User: What surface of the target, a bacterial hemerythrin, does this nanobody cover?

The target sequence is: MPIKWTEDLATGVNEIDDQHKELFKMINELLDACNKGKGREMIDKVILFLSDYVIHHFGTEERLMTRYNYPQSQSHKSQHQYFLRGYSDLKKELEISEERLIAIIGTNQLLSDWLINHIGKVDKALGEFLKTKI

The starting nanobody is: EVQLVESGGGLVQPGGSLRLSCAASGRTSGTYRMGWFRQAPGQEREFVALIRMLTGRTDYSDSAKGRFTISRDNAKNTVYLQMNSLKPEDTGVYFCAAAEVFGPGFEYWGQGTQVTVSS

Modelled complex:
């Protein structure tokens, strides 16, 4: 299922919210490429761009946490670490899967669910803190 | 929150077989790995088998390889452990466990089901 940005997901910090919207767009682009039967090279390129952007986004949040001494910084960074390990495991599984496209679509659903939950529980708390500092 | 309920334990003679079931309920959409651990009295809990819910790929402990088979039923959010050629050293409480793909590891545990292998 495509994911849709809604205003209840807003953290109130423009840089974070813009990056969340871009992540939603990239997740939907991967799903669309799979559903339209794009070739393996194209799908792998979309996965690479999504992977790179996730790292960029986590870097943005972690930079802000460090700059403003966010009290829950370690807990928030742990969520990013768990994500990166799980995502790395999923990518390795995709490399050896005999039903790669089905596995990619399943992975995309897992990413979507995680992102929405992470924003609602953890990123919004960071956003509330940052609004008191910026 | 994921809830796990084991069933299928019991008393069996050496060389016998048992099939354990673990039904997952609640918020299961993020569950990536499900598995079985066991604990004999006075011993630490030990890994037995796991299955990756997305792909069906499995891993086994050395003691389980060749005798135990983990499988899943996607429609029921259930995993099974088929245990063949059971030995007295397989006796213990068998726990079902689940891990979210982006979590710290096996966070969700069932209550356990007793397996006793004895003459």
């Amino acid at each position: 299922m495509p994911i849709k940005w809604t205003e209840d997901l807003a953290t109130g910090v423009n840089e974070i919210d813009d990056q969340h919207k871009e992540l939603f767009k990239m997740i939907n682009e991967l799903l669309d490429a799979c559903n339209k039967g794009k070739g393996r090279e194209m799908i792998d390129k979309v996965i690479l761009f999504l992977s790179d952007y996730v790292i960029h986004h986590f870097g943005t949040e972690e930079r802000l946490m460090t700059r403003y001494n966010y009290p829950q910084s370690q807990s928030h960074k742990s969520q990013h670490q768990y994500f990166l390990r799980g995502y790395s495991d999923l990518k390795k599984e995709l490399e050896i899967s005999e039903e790669r496209l089905i596995a990619i679509i399943g992975t995309n659903q897992l990413l979507s669910d995680w992102l929405i939950n992470h924003i609602g529980k953890v990123d919004k708390a960071l956003g509330e803190f940052l609004k008191t500092k910026i | 929150e994921v809830q796990l309920v084991e069933s299928g334990g019991g008393l069996v003679q050496p060389g016998g077989s048992l099939r354990l079931s673990c039904a997952a309920s609640g918020r299961t959409s993020g569950t990536y790995r499900m598995g079985w651990f066991r604990q004999a009295p006075g011993q630490e809990r030990e890994f037995v088998a796991l299955i990756r819910m997305l792909t069906g790929r499995t891993d086994y402990s050395d003691s389980a390889k060749g005798r135990f088979t983990i499988s899943r039923d996607n429609a029921k959010n259930t995993v099974y452990l088929q245990m063949n050629s059971l030995k007295p050293e397989d006796t213990g409480v068998y726990f079902c466990a689940a891990a979210e793909v982006f979590g710290p590891g096996f966070e969700y545990w069932g209550q356990g089901t007793q397996v006793t292998v004895s003459s």

Expert: It covers a mostly helical face running from target Tyr82 to Asn117, where hydrophobic residues such as Phe83, Leu90, Leu110 and Trp114 lie near the acidic Asp89 and Glu93. Numbering is sequential along each chain and follows no antibody scheme. All structures and binding outcomes here are computational estimates, and none has been measured.

User: What happens with binder arginine 27 to tryptophan and leucine 54 to glutamate?

Expert: The design is far less likely to bind than the start, by the model. Arg27 in CDR1 originally sits near the like-charged target Lys121, and Leu54 in CDR2 rests against target Gly106. The variant has no reliable placement. Burying a charge at 54 could be costly, but either mutation may be responsible.

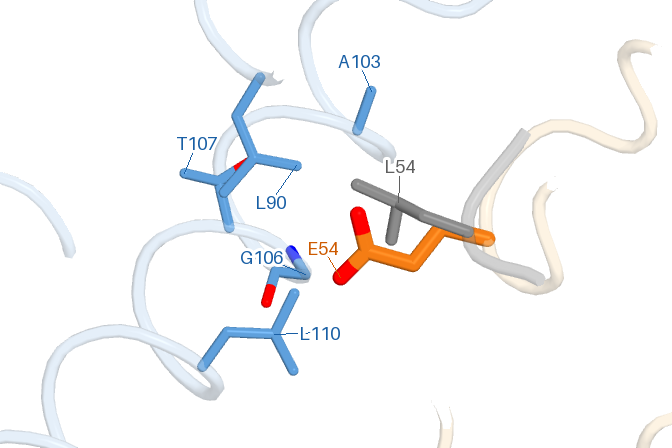
Leucine 54 to glutamate, overlaid on the earlier pose near target Gly106 and Leu110, with the old side chain gray, the new one orange and target residues blue. Throughout, dashed lines are the polar contacts of just the one model drawn; some don't hold up in repeat predictions, and the text doesn't count them.

User: And leucine 54 to phenylalanine with glycine 103 to aspartate?

Expert: This also comes out far behind in the prediction, again without a trustworthy pose. A ring may crowd target Gly106, while aspartate adds charge and restricts the CDR3 backbone where Gly103 grazes target Tyr82. The two effects cannot be separated.

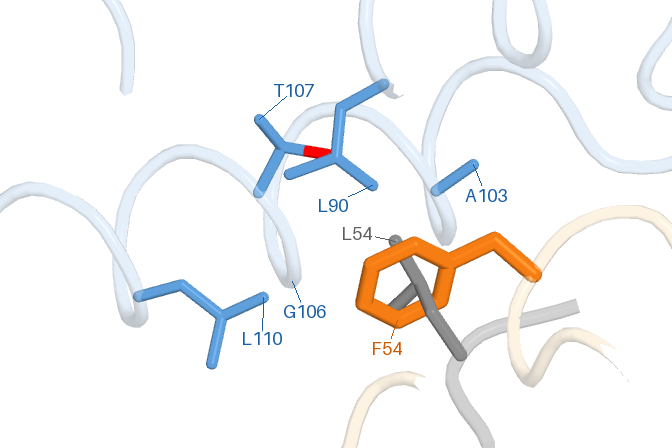
Leucine 54 to phenylalanine, near target Gly106, Thr107 and Leu110.

User: What about threonine 58 to alanine?

Expert: The modelled interface improves, and this design becomes the current lead. Neither side chain at this CDR2 position has a lasting contact with the target, so the contacts leave the gain unexplained.

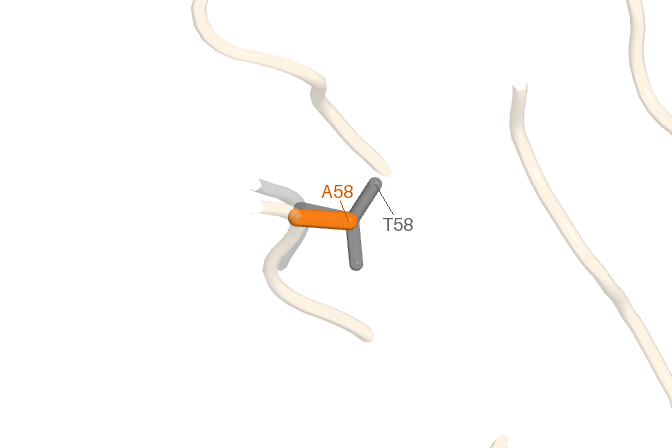
Threonine 58 to alanine, with no target residue close enough to draw.

User: Keeping Ala58, how do glycine 30 to phenylalanine and glycine 105 to phenylalanine fare?

Expert: Together they give a poorer predicted binder than the current lead. Gly30 in CDR1 only brushes target Leu110, and Gly105 in CDR3 brushes Arg85. The new rings lie against target Asp113 and Arg85 respectively, and binder Tyr32 gains a hydrogen bond to Asp89. Those additions may not repay the loss of flexible glycines, especially as both rings meet charged residues.

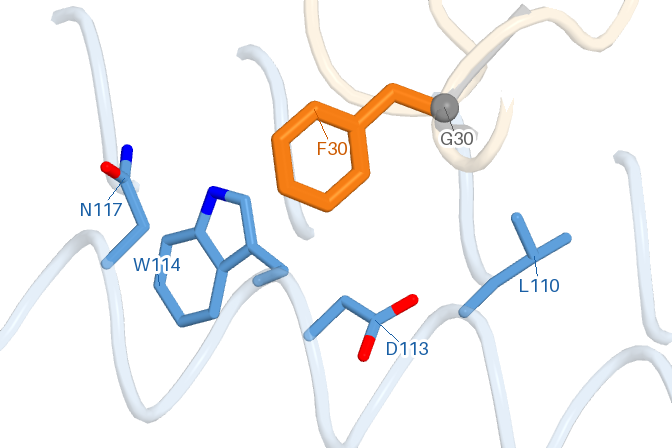
Glycine 30 to phenylalanine, near target Leu110, Asp113 and Trp114.

User: What about phenylalanine 102 to isoleucine with proline 104 to tryptophan?

Expert: The modelled interface deteriorates sharply. In the current lead, Phe102 of CDR3 nestles among target Phe83, Gly86, Tyr87, Leu90, Leu110, Leu111 and Trp114, while Pro104 leans on Tyr82. The variant cannot be placed with confidence. Isoleucine may underfill that pocket, and replacing proline may loosen the loop.

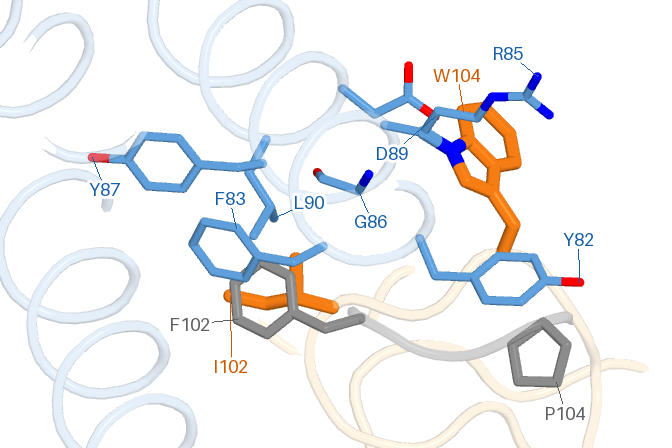
Phenylalanine 102 to isoleucine and proline 104 to tryptophan, near target Tyr82, Phe83, Tyr87 and Leu90.

User: How does threonine 31 to leucine do?

Expert: The prediction is essentially unchanged, and the current lead stays. Neither residue at this CDR1 position engages the target consistently, so the extra hydrophobic surface seems to have no partner.

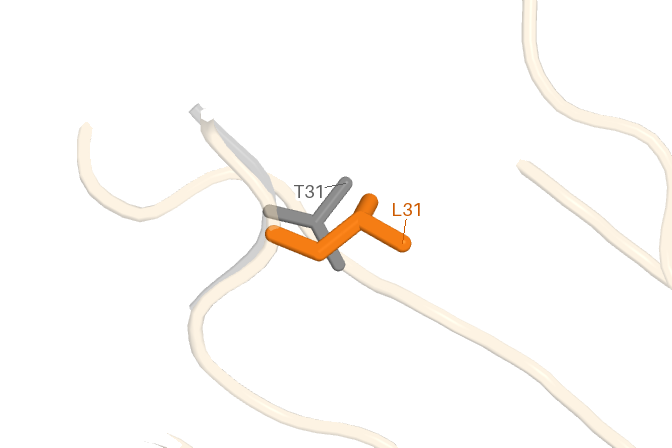
Threonine 31 to leucine, with no target residue within drawing range.

User: And threonine 55 to histidine?

Expert: It is predicted to destabilize the complex. Thr55 in CDR2 touches target Glu93 and hydrogen-bonds to it, whereas histidine keeps only the touch. Binder Arg52 also loses its packing and salt bridge with Glu93, and Leu54 leaves Gly106, suggesting that the larger ring disturbs its neighbours.

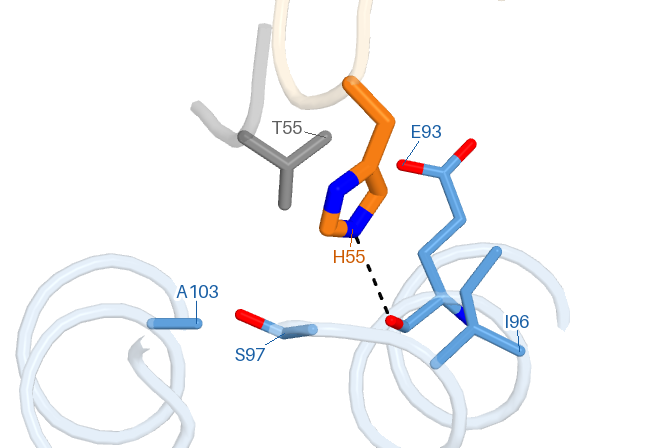
Threonine 55 to histidine, near target Glu93, Ile96 and Ser97.

User: What does proline 104 to phenylalanine do?

Expert: It makes a much poorer predicted binder. Phenylalanine still lies against target Tyr82, as proline does, so the contact alone does not explain the drop. Proline's constraint on the backbone may help shape CDR3, which would also fit the result with tryptophan here.

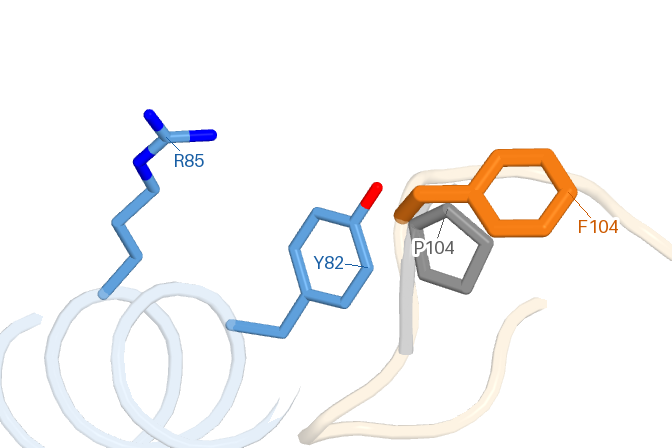
Proline 104 to phenylalanine, beside target Tyr82 and Arg85.

User: What about methionine 53 to arginine with valine 101 to alanine?

Expert: The pair comes out ahead in the prediction and becomes the current lead, retaining Ala58. Met53 in CDR2 has no stable contact, while arginine just reaches target Leu110. In CDR3, Val101 meets target Gly86, Leu90 and Leu110, and alanine keeps only Leu110. Binder Arg27 gains a hydrogen bond to Asn117, while Thr55 loses its bond to Glu93. The smaller side chain might let the nanobody settle differently, but neither mutation can be credited alone.

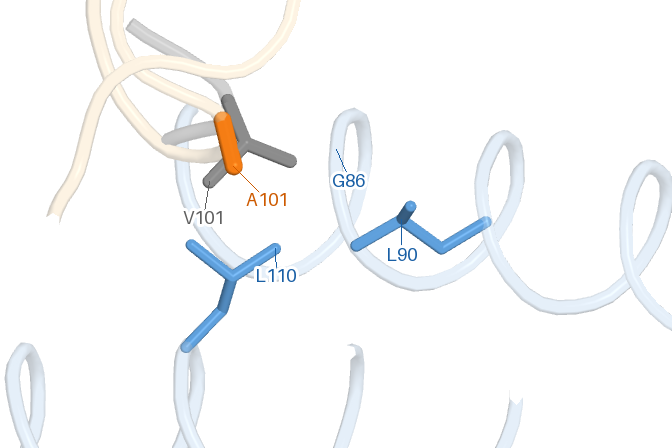
Valine 101 to alanine, near target Gly86, Leu90 and Leu110.

User: From that design, what does arginine 33 to aspartate do?

Expert: By the model, binding becomes much less likely. Arg33 in CDR1 forms a salt bridge with target Asp89, whereas aspartate finds no regular partner and is probably repelled. The binder's Arg27–Asn117 bond and the packing of Tyr32 on Leu90 and Ala101 on Leu110 also disappear. New contacts from Thr55 to Glu93 and from the Gly103 backbone to Arg85 apparently cannot compensate.

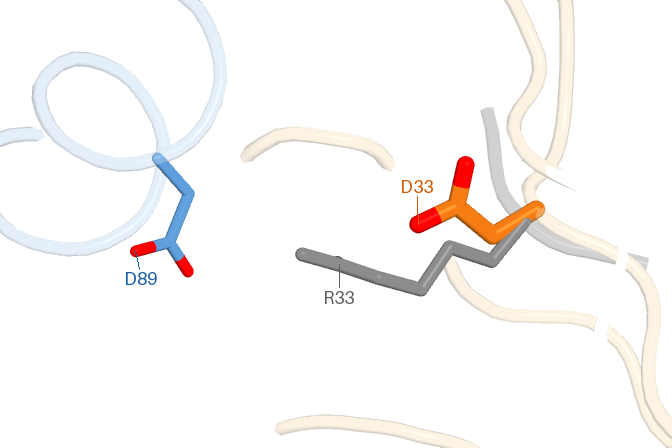
Arginine 33 to aspartate, beside target Asp89.

User: And tyrosine 32 to phenylalanine?

Expert: The design falls far behind the current lead in the prediction. Tyr32 in CDR1 rests on target Leu90, and phenylalanine reaches both Leu90 and Glu93. Binder Thr55 regains its hydrogen bond to Glu93, but Arg27 loses Asn117 and Ala101 loses Leu110. That is a large effect for removing a hydroxyl, and the contacts give no clear cause.

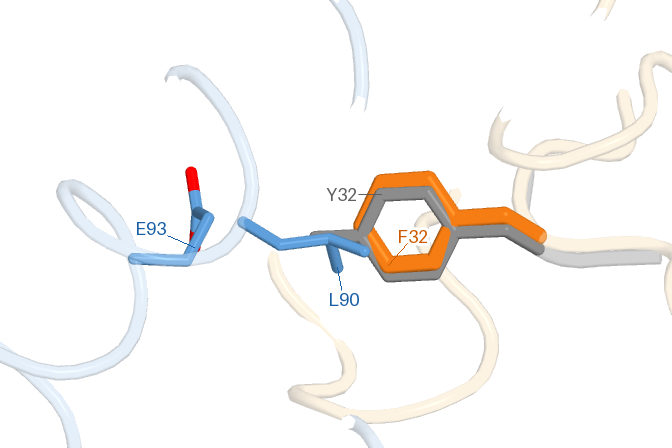
Tyrosine 32 to phenylalanine, beside target Leu90 and Glu93.

User: What about glutamate 100 to aspartate?

Expert: The modelled interface holds about level, so Glu100 stays. The mutation shortens this CDR3 side chain while keeping its charge, and neither version makes a persistent target contact.

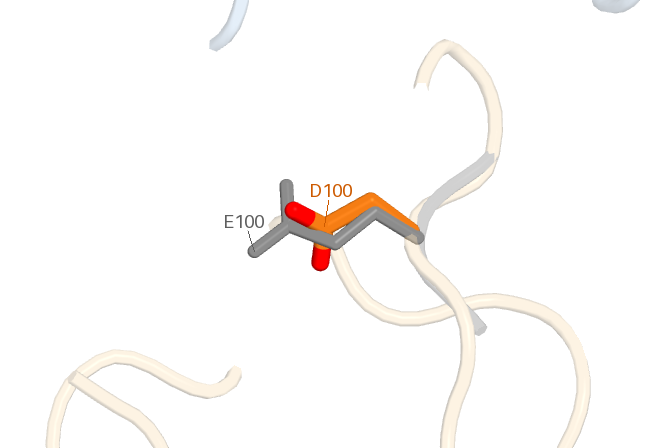
Glutamate 100 to aspartate, with no target residue near enough to show.

User: How does phenylalanine 102 to valine fare?

Expert: It is predicted to destabilize the complex severely, and no dependable pose emerges. Valine is probably too short to fill the pocket that the ring occupies among target Phe83, Tyr87, Leu111 and Trp114. This mutation isolates position 102 and, in line with the isoleucine design, suggests that hydrophobicity alone is insufficient.

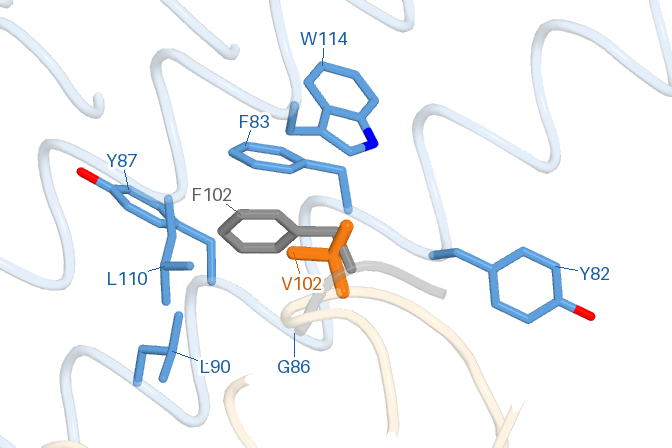
Phenylalanine 102 to valine, among target Phe83, Tyr87, Leu90, Leu110 and Trp114.

User: What if tyrosine 32 to phenylalanine comes with arginine 52 to valine?

Expert: The modelled interface deteriorates against the current lead, though less than with Phe32 alone. Phe32 keeps the contact with target Leu90. Val52 in CDR2 still touches Glu93 but cannot form arginine's salt bridge. Binder Thr55 again bonds to Glu93, and Arg27 loses Asn117. Since Phe32 is unfavorable by itself, the decline cannot be pinned on the missing salt bridge.

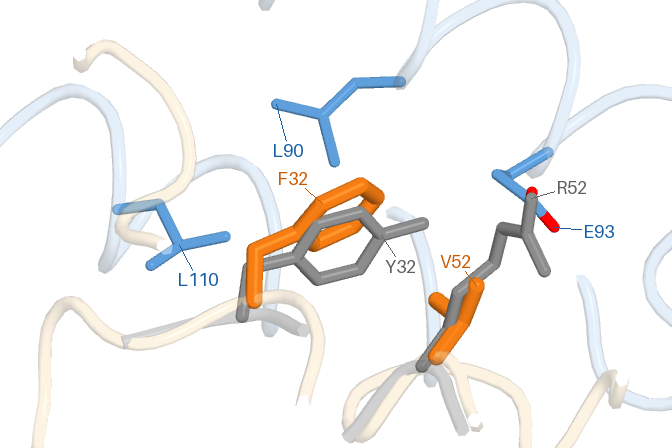
Tyrosine 32 to phenylalanine and arginine 52 to valine, near target Leu90, Glu93 and Leu110.

User: And tyrosine 32 to serine?

Expert: It is about as likely to bind as the current lead, by the model, and is not carried forward. Serine gives up the packing on target Leu90, while binder Thr55 gains its Glu93 bond and Arg27 loses Asn117. Neither a ring at 32 nor the Asn117 bond therefore seems essential. Perhaps this position prefers a polar group, which tyrosine and serine have and phenylalanine lacks.

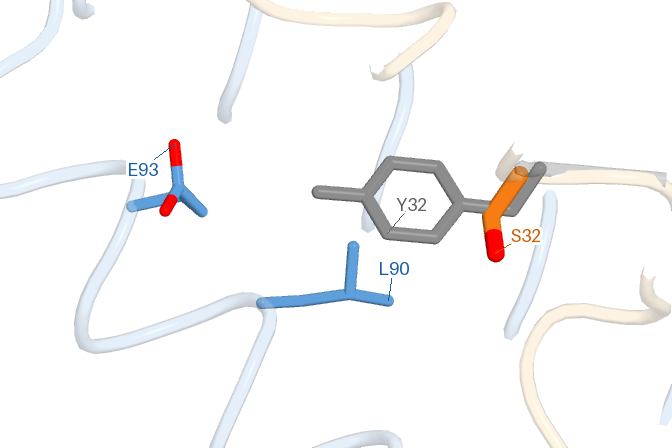
Tyrosine 32 to serine, beside target Leu90 and Glu93.

User: Which design is best overall?

Expert: It is the one combining threonine 58 to alanine, methionine 53 to arginine and valine 101 to alanine. It is a better predicted binder than the start, with moderate confidence in the modelled interface.

Its sequence is: EVQLVESGGGLVQPGGSLRLSCAASGRTSGTYRMGWFRQAPGQEREFVALIRRLTGRADYSDSAKGRFTISRDNAKNTVYLQMNSLKPEDTGVYFCAAAEAFGPGFEYWGQGTQVTVSS

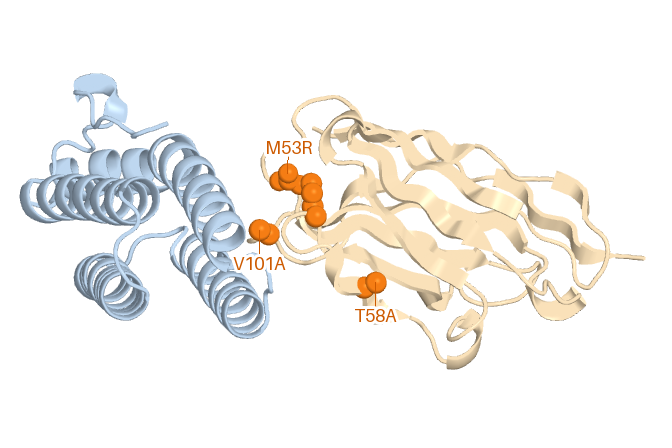
The whole final complex, with the target pale blue, the binder pale orange and side chains that differ from the start as orange spheres.

User: What does this target want from a binder?

Expert: The predictions favor an aromatic ring at binder position 102 in the hydrophobic pocket, with proline at 104 against target Tyr82. They favor positive charge facing the acidic residues, most clearly binder Arg33 opposite Asp89. The best design also has Arg52 and Arg57 paired with target Glu93, and Leu54 against Gly106 and Leu110, though their individual contributions remain uncertain. Threonine suits binder position 55 better than histidine, and tyrosine or serine suits 32 better than phenylalanine. Ala58 is favored, as are Arg53 and Ala101 together.

The predictions argue against shrinking Phe102, putting negative charge at 33, or placing bulky rings at 104 or at both 30 and 105. Extra contacts do not reliably improve the modelled interface.